# Mutations in a minibinder against a tetratricopeptide repeat protein

The target is a tetratricopeptide repeat protein from Gammaproteobacteria.

Target sequence: MQNWERLTRQANRAYSSHAFSDAVDLNRQALAQAEMSFDDDFHRDAESAVAAAAVSFLNIAESYTALGDFVSANTQYESAMNFLQTIITRTDVDDEQHNLIMRTATHIRFEWELFTQSHSKNITAQSKILMQALSSAVSSSKAAIHH

Starting binder sequence: MTFQERVNEIAREGEEALRGGDLQAVIDKLEELLEDVVSSDASLSEKLDIFLKALEIAMKLLRKFDDEELKAVAKRILDAYRQTQFEPVVEANR

Modelled complex:
């Protein structure tokens, strides 16, 4: 967590200075730290572990968007949803952890939908279909399919 | 009126906007709700629940209306959610 926080602060400073390529690189290093330590961090504090990974994915997507690289930005949203799907299907999580993952997926889905609305001509139809399918798969154990 | 009651009313008005009702009224109510929730002493769980319900309304409307003000409100709600949920692990200068 300490390395993740340092890298994330550095990435945010790069972003604020319009050094968006540096922000991508630093946030990718932060994501690697969050992923490398994820199993230990999730058992210790699931909320912090999921948040660190999610924030890193979203920051990379925003940095690519600032570069005008909307395809790479879209790939990061897709990767974030795949990460959450992997957690919920592989780690045999308890109910509280399950709710955390569902809430995080809902948040990222809305971020991804707004990104798509803003840049739809640069997003393939297949990516939009995958976004909907991944959101549904992560949310299927809750009443997210509304009544 | 509780935040839950307010967001439920906004949801009904959103459905009316989809059928030719007043979209601007829904946008204005979403902005007012956001400001009130952010400034309130409601629990973390309640704030996050209200933000997600407000986002569902906004995103449903955005699928049918390409409205820049509505996009801006949705973005502000997403930013508020991020600040509320992820603040312990996120740099504050966002």
């Amino acid at each position: 967590m300490q390395n993740w926080e340092r890298l994330t602060r550095q990435a945010n400073r790069a972003y604020s200075s319009h050094a968006f390529s540096d922000a991508v690189d630093l946030n990718r290093q932060a994501l690697a730290q969050a992923e490398m330590s994820f199993d230990d961090d999730f058992h210790r504090d699931a909320e912090s572990a999921v948040a660190a990974a999610a924030v890193s994915f979203l920051n990379i997507a925003e940095s690519y968007t600032a570069l005008g690289d909307f395809v790479s930005a879209n790939t990061q949203y897709e990767s974030a949803m795949n990460f959450l799907q992997t957690i919920i299907t592989r780690t045999d999580v308890d109910d509280e952890q399950h709710n955390l993952i569902m809430r995080t997926a809902t948040h990222i889905r809305f971020e991804w939908e707004l990104f798509t609305q803003s840049h739809s001509k640069n997003i393939t139809a297949q990516s939009k279909i995958l976004m909907q399918a991944l959101s549904s798969a992560v949310s299927s154990s809750k009443a997210a399919i509304h009544h | 009126m509780t935040f839950q009651e307010r967001v439920n009313e906004i949801a009904r008005e959103g459905e009316e906007a989809l059928r030719g009702g007043d979209l601007q009224a829904v946008i204005d109510k979403l902005e007012e709700l956001l400001e009130d929730v952010v400034s309130s002493d409601a629990s973390l769980s309640e704030k996050l629940d209200i933000f997600l319900k407000a986002l569902e309304i906004a995103m449903k409307l955005l699928r049918k209306f390409d409205d820049e003000e509505l996009k801006a409100v949705a973005k502000r709600i997403l930013d508020a959610y991020r600040q509320t949920q992820f603040e312990p692990v996120v740099e504050a200068n966002r």

All structures here are computer models, and every effect on binding is predicted from them rather than measured.

1. Is E to Q at position 91, in the binder's fourth helix, tolerated without loss of affinity? Result: Yes, predicted affinity is about unchanged. E91 has no stable contact with the target, whereas the neutral glutamine makes a backbone hydrogen bond with target N12. Meanwhile, binder R82 loses its hydrogen bond to target N59, so gain and loss may cancel. The starting design remains the running best.

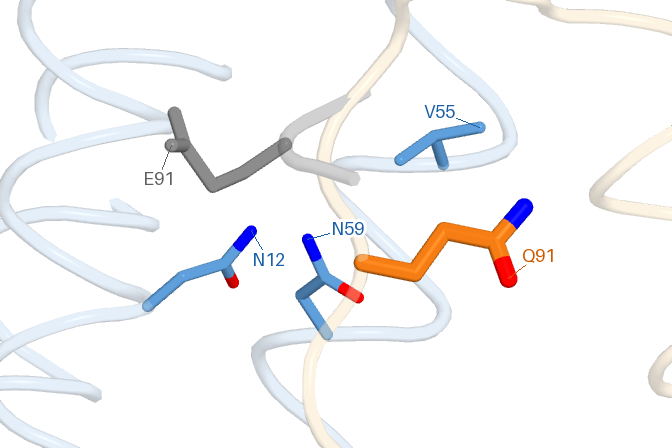
E to Q at position 91, with the old binder overlaid on the new pose, the old side chain in gray, the new one in orange and target N12, V55 and N59 in blue. Only one of the repeated predictions is pictured each time, with dashes for its possible hydrogen bonds; the text goes by what most predictions agree on, which may be fewer bonds.

2. What happens to affinity when K to R at position 71 is introduced into the binder's fourth helix? Result: Predicted affinity rises. The lysine only grazes target L114 and Q117, while the arginine rests against L114. Arginine keeps the positive charge and reaches farther, which may explain the gain even though binder R82 loses its hydrogen bond to target N59. This candidate becomes the running best.

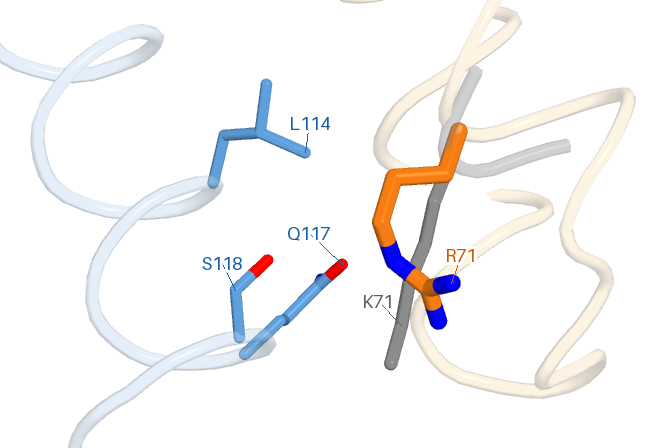
K to R at position 71, with target L114, Q117 and S118.

3. Is M to I at position 59, in the binder's third helix, a help, a hindrance or neither? Result: Neither, by the prediction. Methionine lies against target F110, E113 and L114, and the shorter, branched isoleucine keeps F110 and E113. Target L114 also loses contact with binder R71 but picks up binder A74, which may compensate. The mutation is not kept.

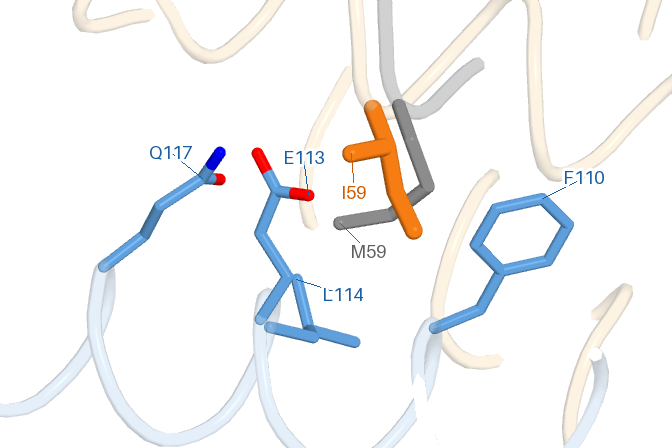
M to I at position 59, with target F110, E113, L114 and Q117.

4. Is the candidate with R to E at position 94, the binder's last residue, a poorer binder than the running best? Result: No, it is predicted to be about equivalent. In the running best this loop arginine merely brushes target N12, and the glutamate finds no lasting partner. Binder L52 loses contact with target R103 and H107 at no evident cost. The charge reversal is probably tolerated because the position is so loosely engaged. R94 stays.

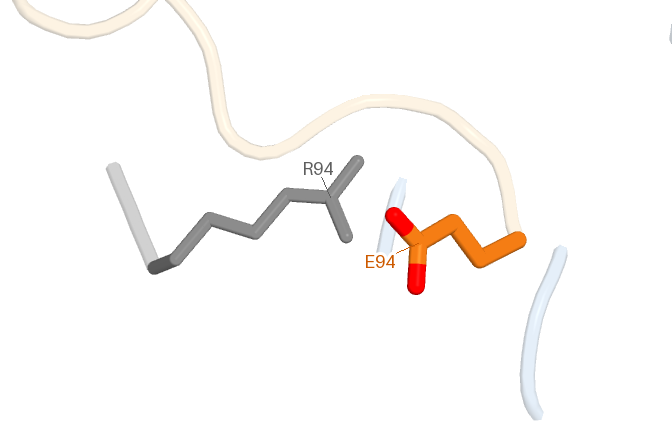
R to E at position 94, with the old binder overlaid on the new pose and no target residue near enough to draw.

5. Can the binder take L to Y at position 48, in its third helix, without losing affinity? Result: No, predicted affinity is lost. Leucine sits against target R103, and tyrosine keeps that contact and adds a hydrogen bond to it. Binder K75 also gains a salt bridge with target E62, and binder R82 a hydrogen bond to target N59. However, binder L52 comes away from target T106 and F110, suggesting that the bulky ring disturbs packing worth more than the new polar contacts. L48 stays.

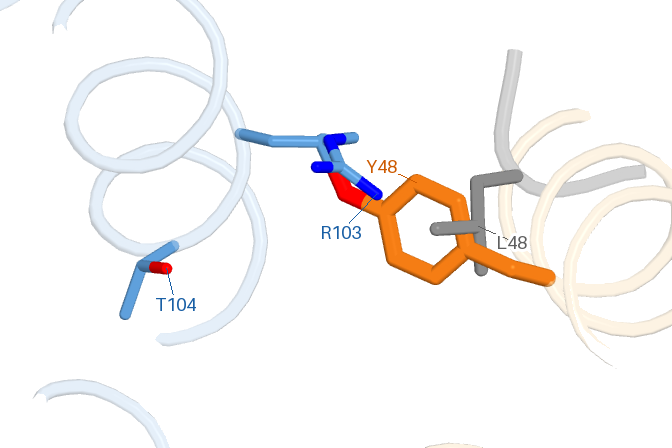
L to Y at position 48, with target R103 and T104.

6. How does affinity respond to L to V at position 48 of the binder? Result: Predicted affinity falls. The shorter valine hardly reaches target R103, where leucine packs, and binder L52 loses contact with target T106 and H107. A larger and a smaller side chain both fare worse, so leucine seems the size that meets R103 while leaving binder L52 seated. The running best is unchanged.

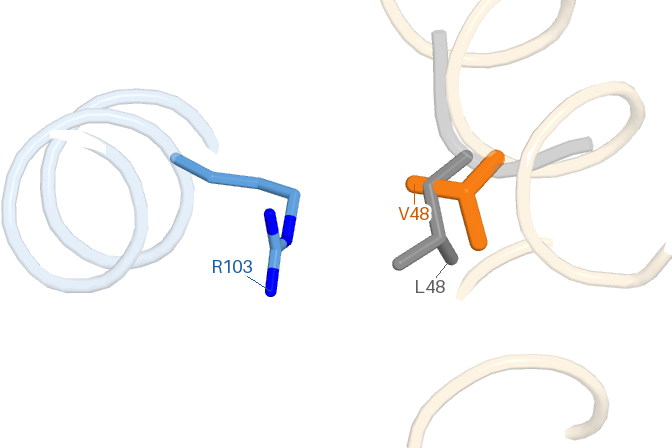
L to V at position 48, with target R103.

7. What is the verdict on R to E at position 71 of the binder: a help, a hindrance or neither? Result: A hindrance to predicted binding. Like arginine, glutamate lies against target L114, and it adds a hydrogen bond to target S118. Binder L62 gains a backbone hydrogen bond with target Q117, and target H107 exchanges contact with binder L52 for binder R82. These contacts do not readily explain the drop, though a negative charge may be unwelcome along a target helix that carries E111 and E113. R71 stays.

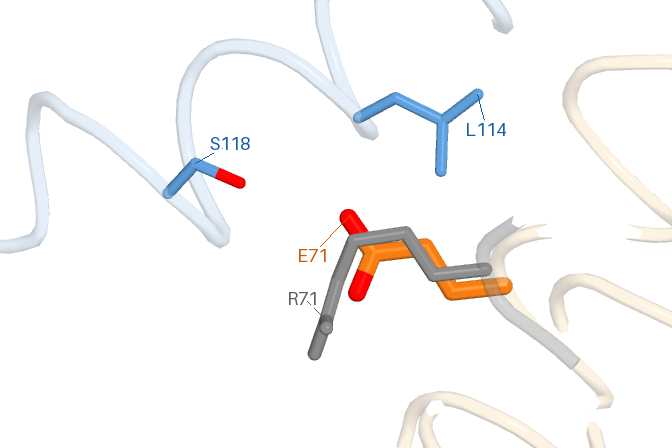
R to E at position 71, with target L114 and S118.

8. Does L to F at position 62, in the binder's third helix, give a poorer binder than the running best? Result: Yes, it is predicted to be poorer. Leucine only skims target L114 and Q117, whereas phenylalanine presses against both. Binder R82 gains a hydrogen bond to target N59 but loses its salt bridge with target E111, and binder L52 loses contact with target H107. The larger ring may buy local contact at the expense of fit elsewhere. L62 stays.

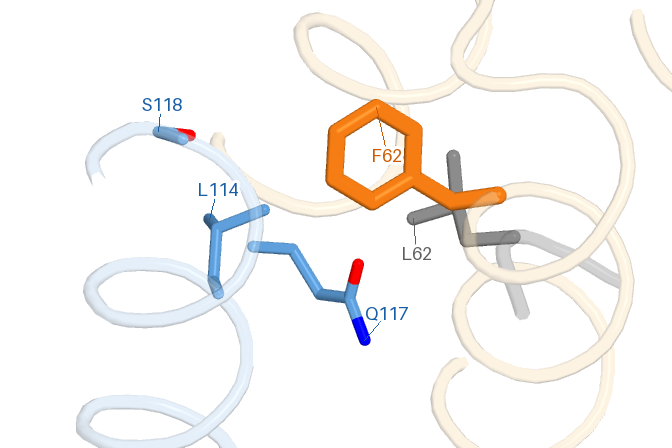
L to F at position 62, with target L114, Q117 and S118.

9. Is L to G at position 55, in the binder's third helix, tolerated without loss of affinity? Result: Yes, and predicted affinity even improves. Leucine packs against target F110, which glycine scarcely touches. Elsewhere, binder R82 gains contact with target H107 and binder A92 with target R9, while binder D79 comes near the like-charged target E111. Glycine gives up hydrophobic contact and usually destabilizes a helix, so the local change does not explain the gain. Removing bulk may let the fourth helix settle differently. This candidate becomes the running best, carrying R71 and G55.

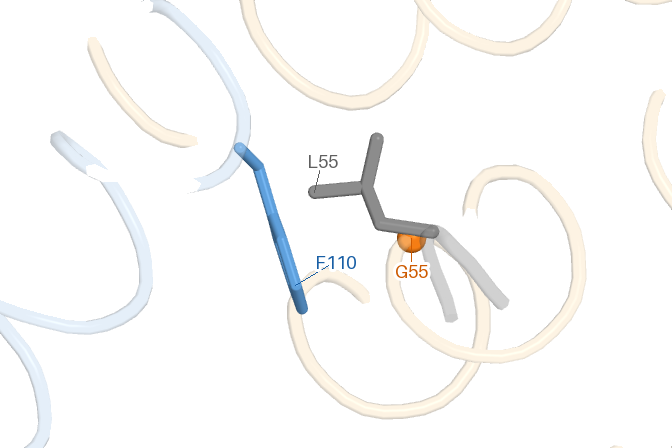
L to G at position 55, with target F110.

10. What happens to affinity when P to V at position 88 is introduced into the binder's fourth helix? Result: Predicted affinity rises by a large margin. Proline has no stable target contact, while valine rests against target E47, and the binder shifts its pose. Binder Q85 gains contact with target A51. Binder R82 leaves target H107, meets target V55 and forms a hydrogen bond to the backbone of target L58, while binder F86 leaves target A51 and V55. Proline lacks the backbone hydrogen that a regular helix needs, so removing it may matter as much as adding valine. This candidate becomes the running best, adding V88 to R71 and G55.

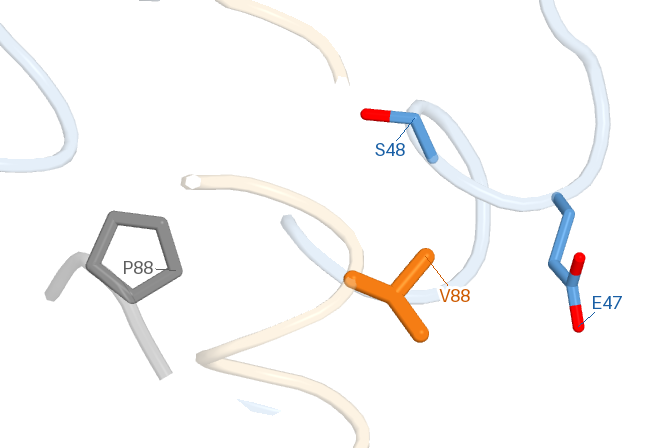
P to V at position 88, with the old binder overlaid on the new pose, beside target E47 and S48.

11. Does Q to E at position 85, in the binder's fourth helix, help binding, hinder it or do neither? Result: Neither, as predicted here. Glutamine lies against target A51 and V55, and glutamate retains only A51. Their similar size may be enough to preserve the fit despite the added charge. Q85 stays.

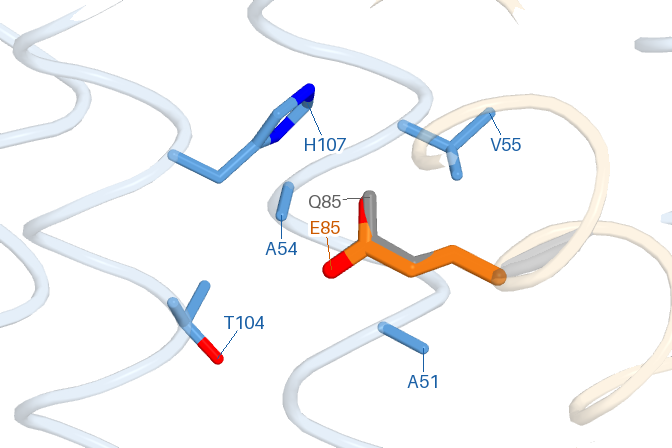
Q to E at position 85, with target A51, A54, V55, T104 and H107.

12. Is the candidate with Y to S at position 81, in the binder's fourth helix, a poorer binder than the running best? Result: No, its predicted binding is about the same. Tyrosine packs against target H107, and serine forms a hydrogen bond to it instead. Binder L78 loses its packing and backbone hydrogen bond with that histidine, but binder D79 moves away from the like-charged target E111. The new bond and eased repulsion may offset the losses. Y81 stays.

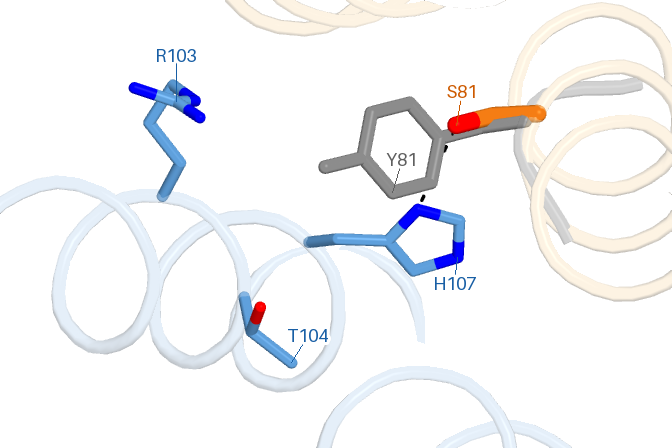
Y to S at position 81, with target R103, T104 and H107.

13. Is M to I at position 59 tolerated now that the binder carries G55 and V88? Result: Yes, with predicted affinity about unchanged. Methionine touches target F110, E113 and L114, while isoleucine keeps only F110. Both isoleucine candidates retain F110, which suggests that it is the contact that matters most at this position. M59 stays.

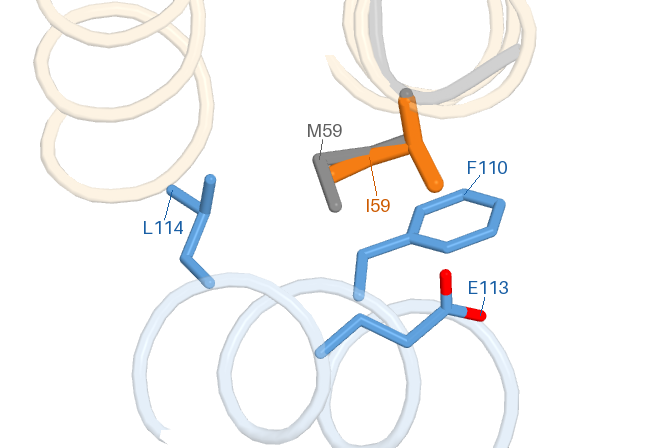
M to I at position 59, with target F110, E113 and L114.

14. What becomes of affinity with Y to L at position 81 of the binder? Result: Predicted affinity holds steady. Leucine takes over the tyrosine's packing against target H107. As with serine, binder L78 loses its contacts with that histidine and binder D79 draws away from target E111. An aromatic ring therefore appears unnecessary here. The mutation is not kept.

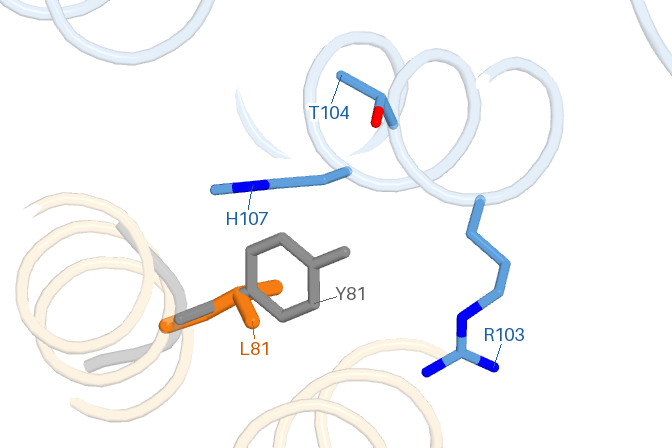
Y to L at position 81, with target R103, T104 and H107.

15. Is R to K at position 82, in the binder's fourth helix, a help, a hindrance or neither? Result: Neither, for predicted binding. Lysine preserves the arginine's packing against target V55 and L58, its hydrogen bond to target N59 and its salt bridge with target E62. It loses the hydrogen bond to the backbone of L58 and the salt bridge with target E111. Binder K75 now pairs with that glutamate, which may make up the difference. R82 stays.

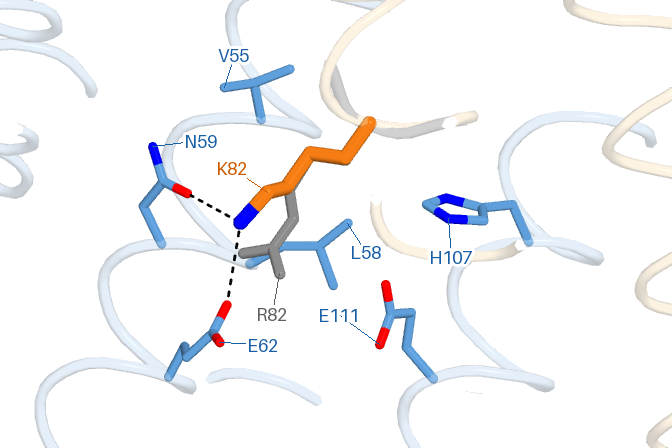
R to K at position 82, with target V55, L58, N59, E62, H107 and E111.

The best design overall is candidate 10, which combines K to R at position 71, L to G at position 55 and P to V at position 88. It is predicted to bind far better than the starting design, and its interface is modelled with confidence.

Final binder sequence: MTFQERVNEIAREGEEALRGGDLQAVIDKLEELLEDVVSSDASLSEKLDIFLKAGEIAMKLLRKFDDEELRAVAKRILDAYRQTQFEVVVEANR

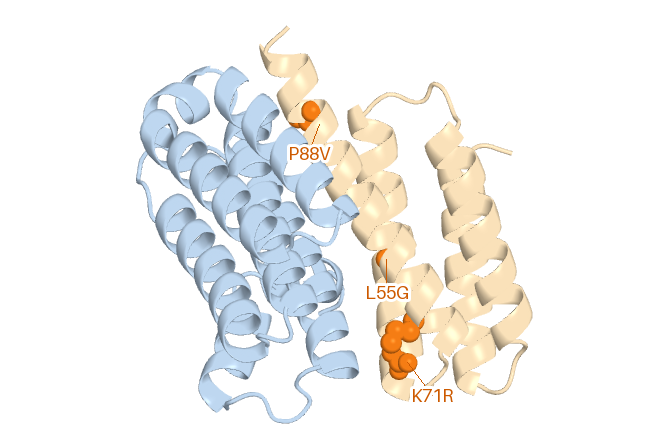
The whole final complex, with the target in pale blue, the binder in pale orange and the side chains that differ from the start as orange spheres.

The predictions favor a binder that covers target H107, F110 and L114 with hydrophobic side chains, supplied here by binder L52, M59 and L78. Farther along, binder F86 and V89 cover target W4. Positive side chains meet the target's glutamates: binder R63 pairs with target E113, binder K75 with target E62, and binder R82 with target E62 and E111. Of these positions only 59 and 82 are varied, so the case for the others rests on modelled contacts alone.

At the mutated binder positions, the predictions favor leucine at 48, glycine over leucine at 55, arginine at 71 and, most strongly, valine over proline at 88. They tolerate isoleucine at 59, serine or leucine at 81, lysine at 82 and the charge changes tried at 85, 91 and 94. They disfavor tyrosine or valine at 48, phenylalanine at 62 and glutamate at 71. Each of those disfavored mutations costs binder L52 some of its packing, although candidate 4 shows that such a loss does not always lower predicted affinity. An added hydrogen bond or a closer local contact is best judged alongside what changes across the rest of the interface.